Interviewer: The target is an adenylate kinase from the Parcubacteria group: MEKPLNIIFLGLSGSGKGTQVQLLADVMRAHNPVHVVSTGDLFRRLQEFTTDVGKRVKRILQEGGLPFDDLATTLWMHEIAFRVHEHEGIIFDGAPRRLDEAKNIDRFLEFLERKEYTKVAYLSVTPEEITKRLLQRGRADDNITAIEGRIDYFQKSVLPVLDYYREQGRLIEISGEQPVEKVHADIVKALGL

The starting design is a 63-residue minibinder: SEDEKKRKERIILGRMYLLYVAFMYGQKMTPEQKQDIIKEAEELVELSPESQPMLDMVRKLLA

Here is the predicted structure of the unmutated complex.
């Protein structure tokens, strides 16, 4: 009896990651139930708490910031503990954001006996293309300074994560500078689905 | 109600705390520290029976 496939799905804001995660989840669900563990959604739920933590998360998100990694770890760990059953797959969407979190996810996956059944997909889009897409989108939090800050964060915090997975031979890199359907087909092919 | 919502929020935060501490520090805990964490988790389940998955995982993490 095979363990379910799990995916760590990496990509910058504006890379099309959300669309691709949903398309991938639909394909994986032909085999078993799949839980998309979206750190963004988990923080959006937490910000509605009336406690000090909830209010601080709300302020951080309203300012376009990122809550710190240990808080993300507590959220995805709780979500998995309460929502994911033995034969159900996991897609991590939005975690890890730093090397320490990547190591914590692997340690938790090892505890769950899932690490060997987990693949890492990175949706690659150049910073220039990301900037173009986000400015064209025109949301309030998509000004040039905010976009540049997110790209700088990626280079300092997320690139070491990619190297960590690449050195283990676990990183599948897919160009996100293609039509949605082609990106999806490449992901499915690369994962052997 | 607001009081019921606040109680549920505190329970969820308590689950998060206990899982996190067991996961991050459990391998470095003394047997007495592990017993204290398990006792706190058991007390949370007495207050909130739906929190049982948290206790089950805390026990496995501290085994």
């Amino acid at each position: 009896m095979e363990k379910p496939l799990n995916i760590i799905f990496l990509g910058l804001s504006g890379s099309g990651k959300g669309t691709q995660v949903q398309l991938l989840a639909d394909v994986m669900r032909a085999h078993n139930p799949v839980h998309v563990v979206s750190t963004g959604d988990l923080f959006r739920r937490l910000q509605e708490f009336t406690t000090d933590v909830g209010k601080r998360v709300k302020r951080i998100l309203q300012e376009g910031g990122l809550p710190f990694d240990d808080l993300a770890t507590t959220l995805w760990m709780h979500e998995i503990a309460f929502r994911v059953h033995e034969h159900e797959g996991i897609i991590f969407d939005g975690a890890p954001r730093r090397l320490d979190e990547a190591k914590n996810i692997d340690r938790f996956l090892e505890f769950l006996e899932r690490k060997e059944y987990t693949k890492v997909a990175y949706l690659s889009v150049t910073p220039e293309e990301i900037t173009k897409r986000l400015l064209q989108r025109g949301r309030a939090d998509d000004n040039i300074t905010a976009i540049e800050g997110r790209i700088d964060y990626f280079q300092k915090s997320v690139l070491p994560v990619l190297d960590y997975y690449r050195e283990q031979g676990r990183l599948i890199e897919i160009s996100g500078e293609q039509p949605v359907e082609k990106v999806h087909a490449d992901i499915v092919k690369a994962l052997g689905l | 109600s607001e009081d019921e919502k606040k109680r549920k929020e505190r329970i969820i935060l308590g689950r998060m705390y206990l899982l996190y501490v067991a996961f991050m520090y459990g391998q470095k805990m003394t047997p007495e520290q592990k017993q204290d964490i398990i006792k706190e988790a058991e007390e949370l389940v007495e207050l909130s029976p739906e929190s049982q998955p948290m206790l089950d995982m805390v026990r496995k993490l501290l085994a």

Where do they meet?

Designer: Structures and outcomes here are all computed, not measured, with each effect based on how a model rates the predicted interface. The site is mostly helical. The binder's first helix runs from the target's loop at Phe49, Thr50 and Thr51, past its Thr74 and His78, to its Asn104 and Arg107. The binder's third helix covers the target's Phe82, Phe108 and Phe111.

Interviewer: The first trial is Met16Lys, in the binder's first helix. What happens?

Designer: Predicted binding is greatly reduced. Met16 lies against the target's Thr74, Leu75 and His78, whereas the lysine variant cannot be placed reliably. Burying a charge in that largely nonpolar spot is probably costly.

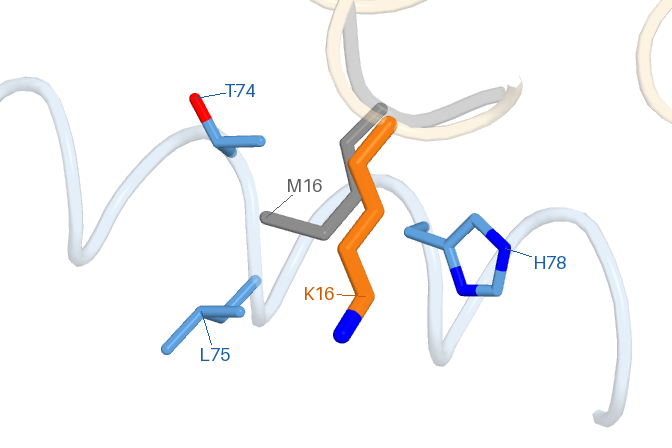
Met16Lys beside the target's Thr74, Leu75 and His78, with the old side chain gray, the new one orange and target residues blue. Each close-up shows one of several predicted models, with close polar atoms joined by dashes; the discussion ignores those that don't recur across predictions.

Interviewer: What about Met24Leu with Ser51Glu?

Designer: The pair is predicted to weaken binding sharply. The binder's Met24 rests on the target's Asn104, and its Ser51 only grazes the target's Phe82. The variant has no dependable binding position. Either the branched leucine or the added charge could be responsible, so the starting design remains the current lead.

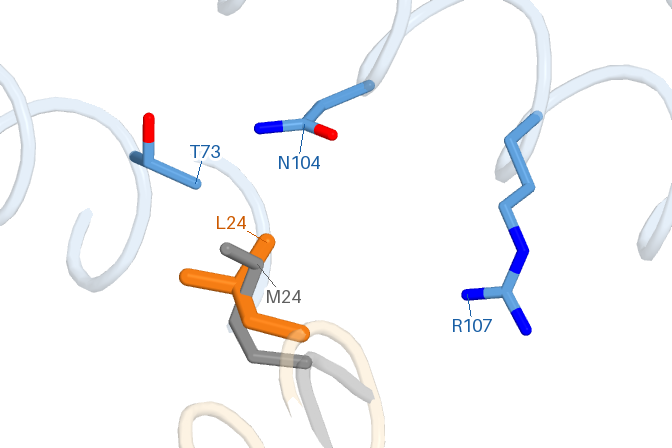
Met24Leu with the target's Thr73, Asn104 and Arg107.

Interviewer: And Arg15Gln, in the first helix?

Designer: The modelled interaction gets stronger. Arginine leans on the target's His78 and Phe82. Glutamine keeps the Phe82 contact and forms a hydrogen bond to His78, which suggests that a shorter, neutral amide suits the histidine better. This becomes the current lead.

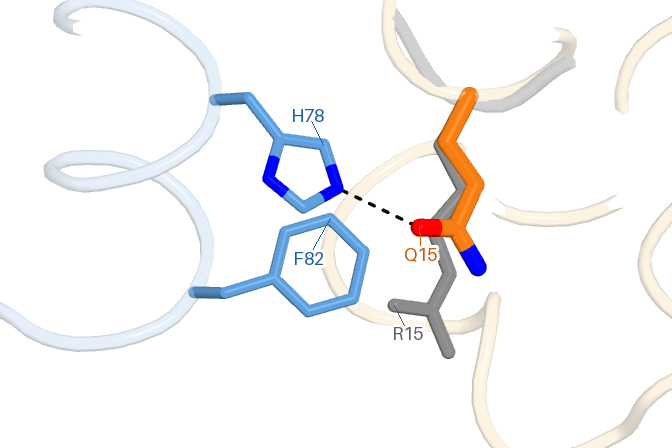
Arg15Gln with the target's His78 and Phe82.

Interviewer: How do Glu50Asp and Leu61Met fare, in the third helix?

Designer: Predicted binding is improved, and both are carried forward. Binder position 50 just brushes the target's Phe82 with either acid. Leu61 touches the target's Phe111, while methionine reaches Phe108 as well. A flexible, sulfur-containing chain fits well against aromatic rings, making it a plausible cause, though neither substitution is tested alone.

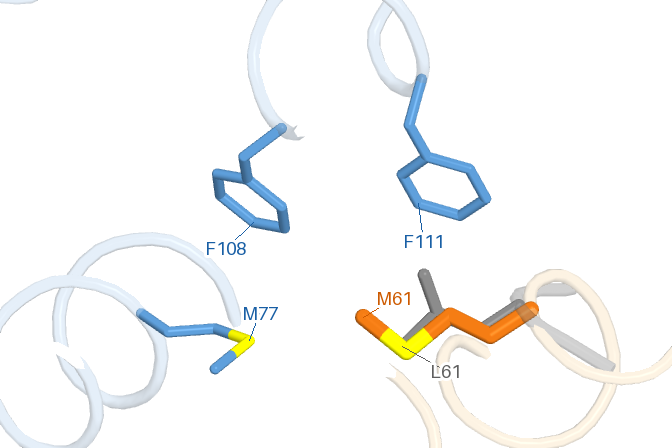
Leu61Met with the target's Met77, Phe108 and Phe111.

Interviewer: What does Lys6Tyr do, near the binder's N-terminus?

Designer: That variant is predicted to bind more tightly and becomes the current lead. Lys6 hardly meets the target's Thr50, but tyrosine settles against its Thr51, perhaps giving the loop a broader surface to rest on. The binder's neighboring Lys5 also gains a hydrogen bond to the backbone of the target's Glu48.

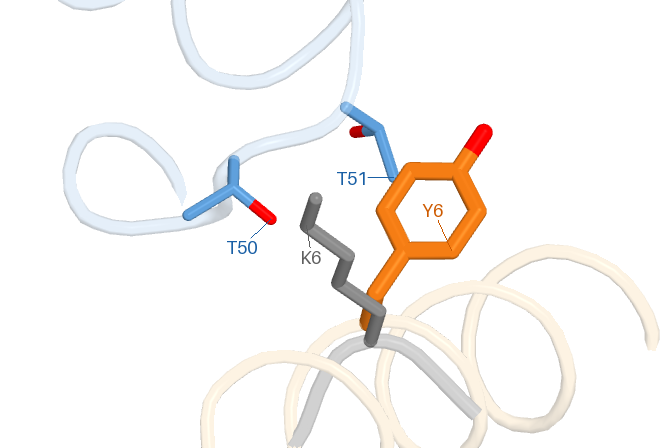
Lys6Tyr with the target's Thr50 and Thr51.

Interviewer: What comes of Glu9Met with Phe23Glu?

Designer: The modelled interaction gets far weaker, and the complex becomes uncertain. The binder's Glu9 touches the target's Phe49 and hydrogen-bonds to both the side chain and backbone of its Thr50, a role methionine is poorly suited to. The binder's Phe23 nestles among the target's Met77, Asn104, Arg107 and Phe108, where glutamate would replace a ring with a charge. Either could account for the loss.

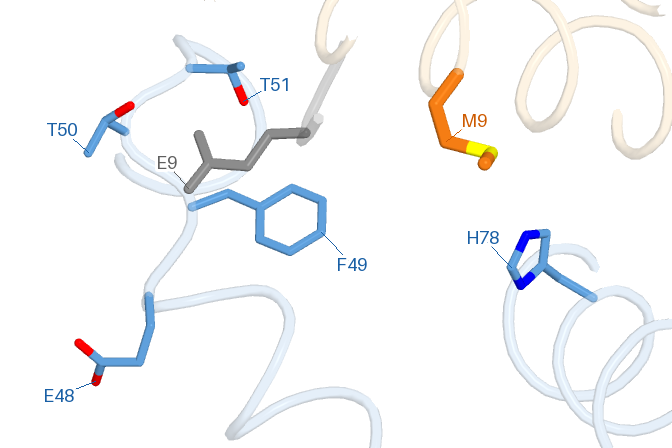
Glu9Met, with the variant overlaid on the earlier design's pose, beside the target's Glu48, Phe49, Thr50, Thr51 and His78.

Interviewer: And Leu19Phe, midway along the first helix?

Designer: It is predicted to weaken binding greatly. Leu19 sits against the target's His78, and with phenylalanine no trustworthy arrangement emerges. The larger, rigid ring may not fit between the helices.

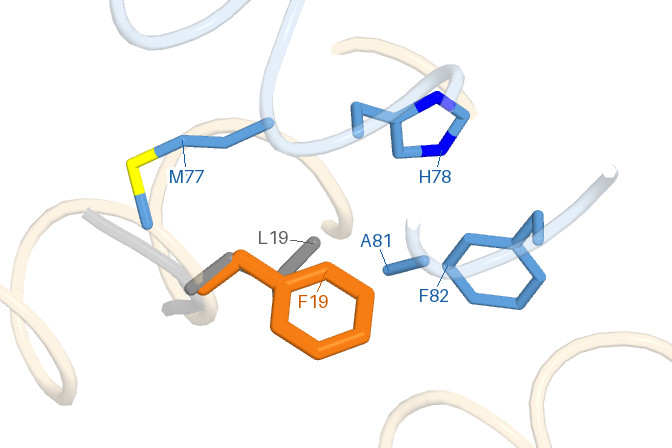
Leu19Phe with the target's Met77, His78, Ala81 and Phe82.

Interviewer: What about Asp50Ile together with Lys60Val?

Designer: Predicted binding is reduced, so neither is kept. Binder position 50 still skims the target's Phe82, and valine at 60 touches the target's Phe111 as lysine does, so the contacts don't explain the drop. Both new residues are beta-branched, which helices tend to disfavor, but that is only a possible reason.

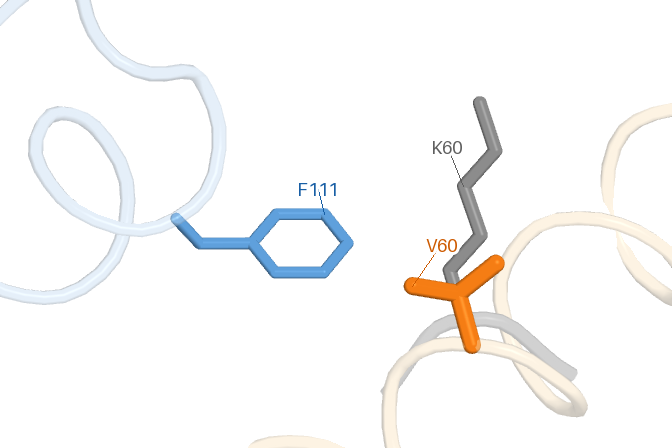
Lys60Val with the target's Phe111.

Interviewer: How does Met57Gly turn out, in the third helix?

Designer: The variant is predicted to bind much more weakly, with no convincing placement on the target. In the current lead, Met57 spans the target's Ala81, Phe108 and Phe111. Glycine has no side chain to fill that hydrophobic space and may loosen the helix too.

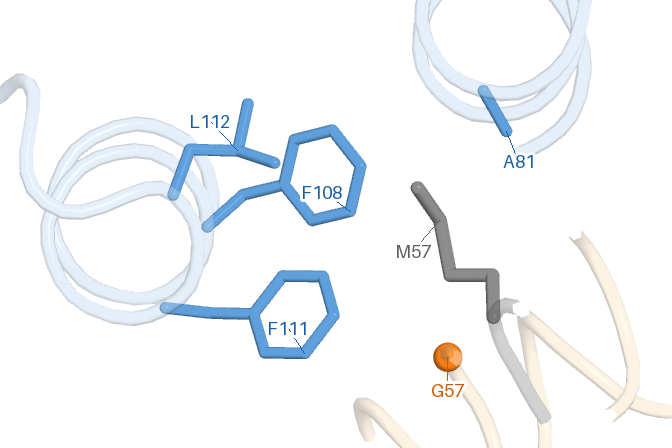
Met57Gly with the target's Ala81, Phe108, Phe111 and Leu112.

Interviewer: What is the effect of Lys5Tyr?

Designer: The modelled interaction gets much weaker. Yet tyrosine hydrogen-bonds to the backbone of the target's Glu48, just as lysine does. The contacts leave this loss unexplained.

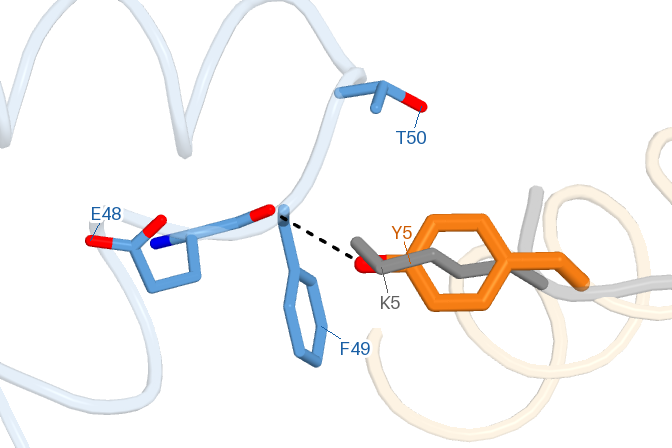
Lys5Tyr with the target's Glu48, Phe49 and Thr50.

Interviewer: And Leu19Tyr combined with Ser51Arg?

Designer: Predicted binding is heavily reduced, and the binder's position is left in doubt. Tyrosine puts a ring where leucine meets the target's His78, echoing Leu19Phe, so crowding is a reasonable guess. But arginine also adds bulk and charge where the binder's Ser51 skirts the target's Phe82, and its share is unknown.

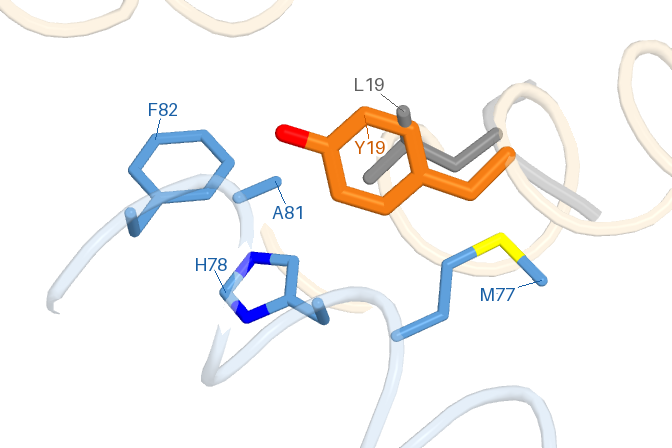
Leu19Tyr, with the variant overlaid on the earlier design's pose, beside the target's Met77, His78, Ala81 and Phe82.

Interviewer: What happens with Met16Phe and Phe23Met?

Designer: Together they are predicted to weaken binding severely, and no reliable complex forms in the model. A stiff ring replaces the pliable Met16 against the target's Thr74, Leu75 and His78, while binder position 23 loses its ring beside the target's Met77 and Phe108. Both sites stay hydrophobic, so shape seems to matter, although I can't say at which.

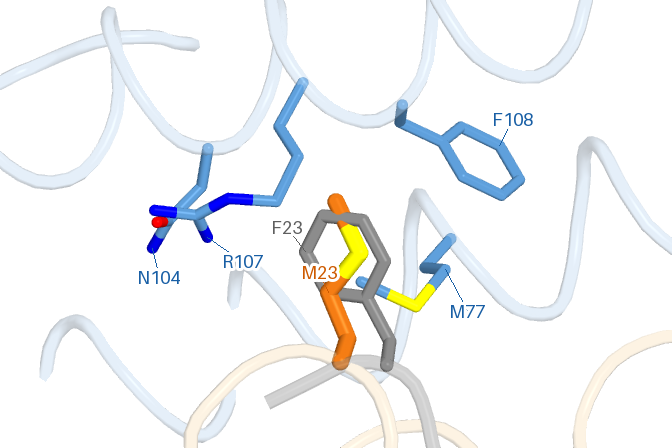
Phe23Met with the target's Met77, Asn104, Arg107 and Phe108.

Interviewer: What about Phe23Ile alone?

Designer: The modelled interaction gets far weaker, and the binder has no well-defined placement. Phe23 fills the space among the target's Met77, Asn104, Arg107 and Phe108, and its backbone hydrogen-bonds to Arg107. This single substitution suggests that being nonpolar is not enough, and that the pocket prefers a broad, flat ring.

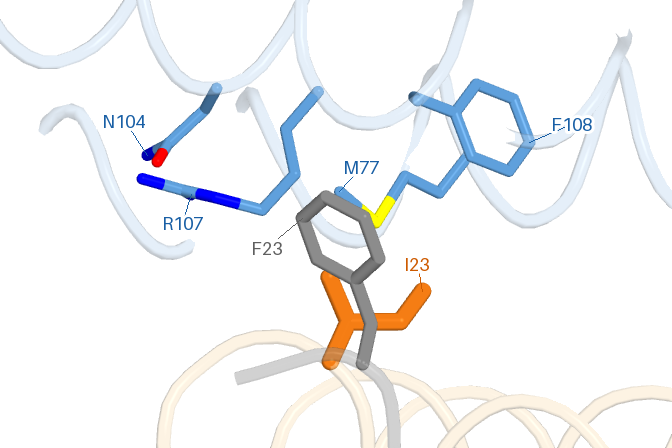
Phe23Ile with the target's Met77, Asn104, Arg107 and Phe108.

Interviewer: And Lys5Ala?

Designer: Predicted binding is essentially unchanged, and the current lead keeps its lysine. Alanine gives up the hydrogen bond to the target's Glu48 backbone and makes no lasting contact, so that bond appears dispensable. The trouble with tyrosine here presumably comes from something it adds, perhaps bulk, more than from losing lysine.

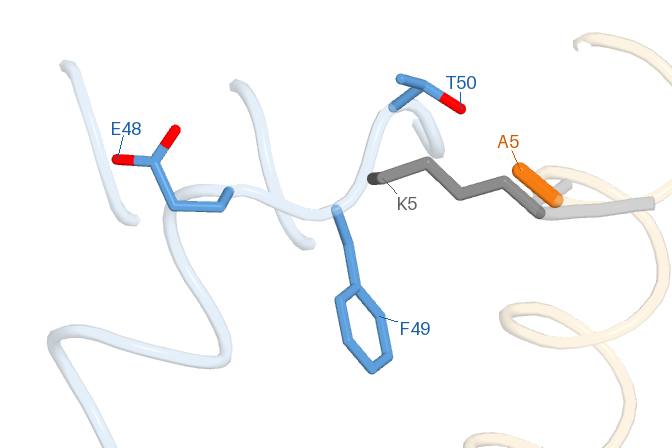
Lys5Ala with the target's Glu48, Phe49 and Thr50.

Interviewer: How does Gln15His compare?

Designer: It is predicted to bind more weakly than the current lead. Like glutamine, histidine hydrogen-bonds to the target's His78 and touches its Phe82, and it also presses against His78. The added contact brings no benefit, possibly because a rigid ring adapts less well than a flexible amide.

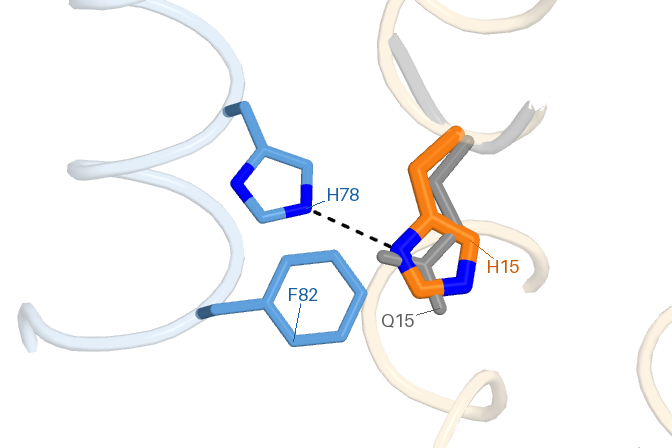
Gln15His with the target's His78 and Phe82.

Interviewer: And Gln15His along with Pro53Phe?

Designer: Predicted binding is greatly reduced, and the variant cannot be positioned with confidence. The binder's Gln15 and Pro53 both touch the target's Phe82. Since histidine alone costs less, Pro53Phe seems to add damage, by itself or in combination, perhaps by crowding that ring.

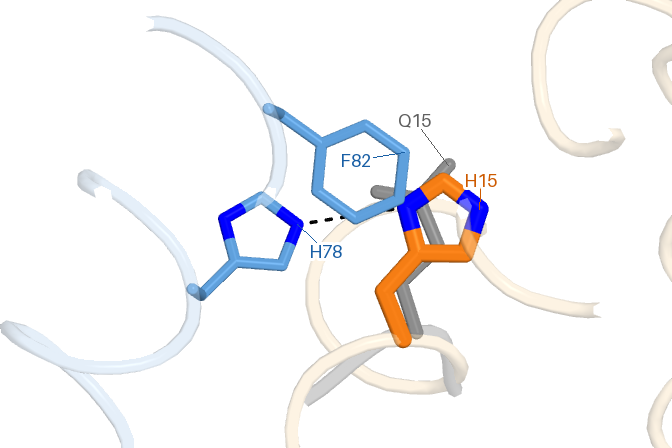
Gln15His with the target's His78 and Phe82.

Interviewer: Which design comes out best overall?

Designer: The one carrying Lys6Tyr, Arg15Gln, Glu50Asp and Leu61Met. It has a confidently modelled interface and is predicted to bind far more tightly than the starting design.

Its sequence is: SEDEKYRKERIILGQMYLLYVAFMYGQKMTPEQKQDIIKEAEELVELSPDSQPMLDMVRKMLA

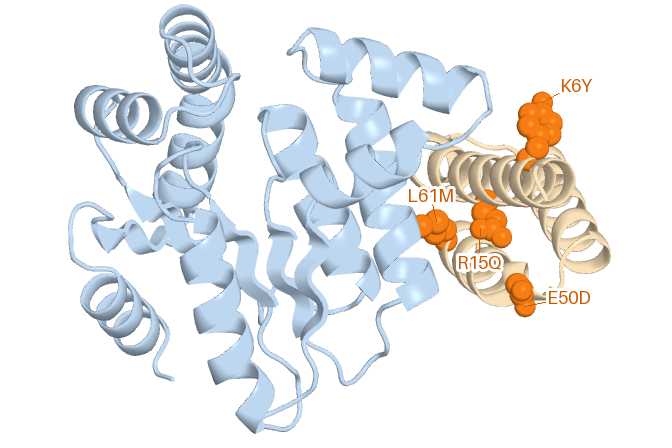
The whole final complex, with the target pale blue, the binder pale orange and side chains that differ from the start as orange spheres.

Interviewer: So what does this target want from a binder?

Designer: The predictions favor a closely fitted hydrophobic core on the first helix: flexible Met16 against the target's Thr74, Leu75 and His78, compact Leu19 by His78, and aromatic Phe23 between the target's Met77 and Phe108. On the third helix they favor Met57, and probably Met61, over the target's Phe108 and Phe111.

Around that core, they favor a neutral amide at binder position 15 to hydrogen-bond with the target's His78, and tyrosine at 6 against the target's Thr51. The binder's Glu9 and Tyr20 retain hydrogen bonds to the target's Thr50 and Asp70 respectively, though neither is tested alone.

In the binder, the predictions argue against a positive charge at 16, rings at 19, giving up the ring at 23, glycine at 57, histidine at 15 and tyrosine at 5, where alanine is tolerated.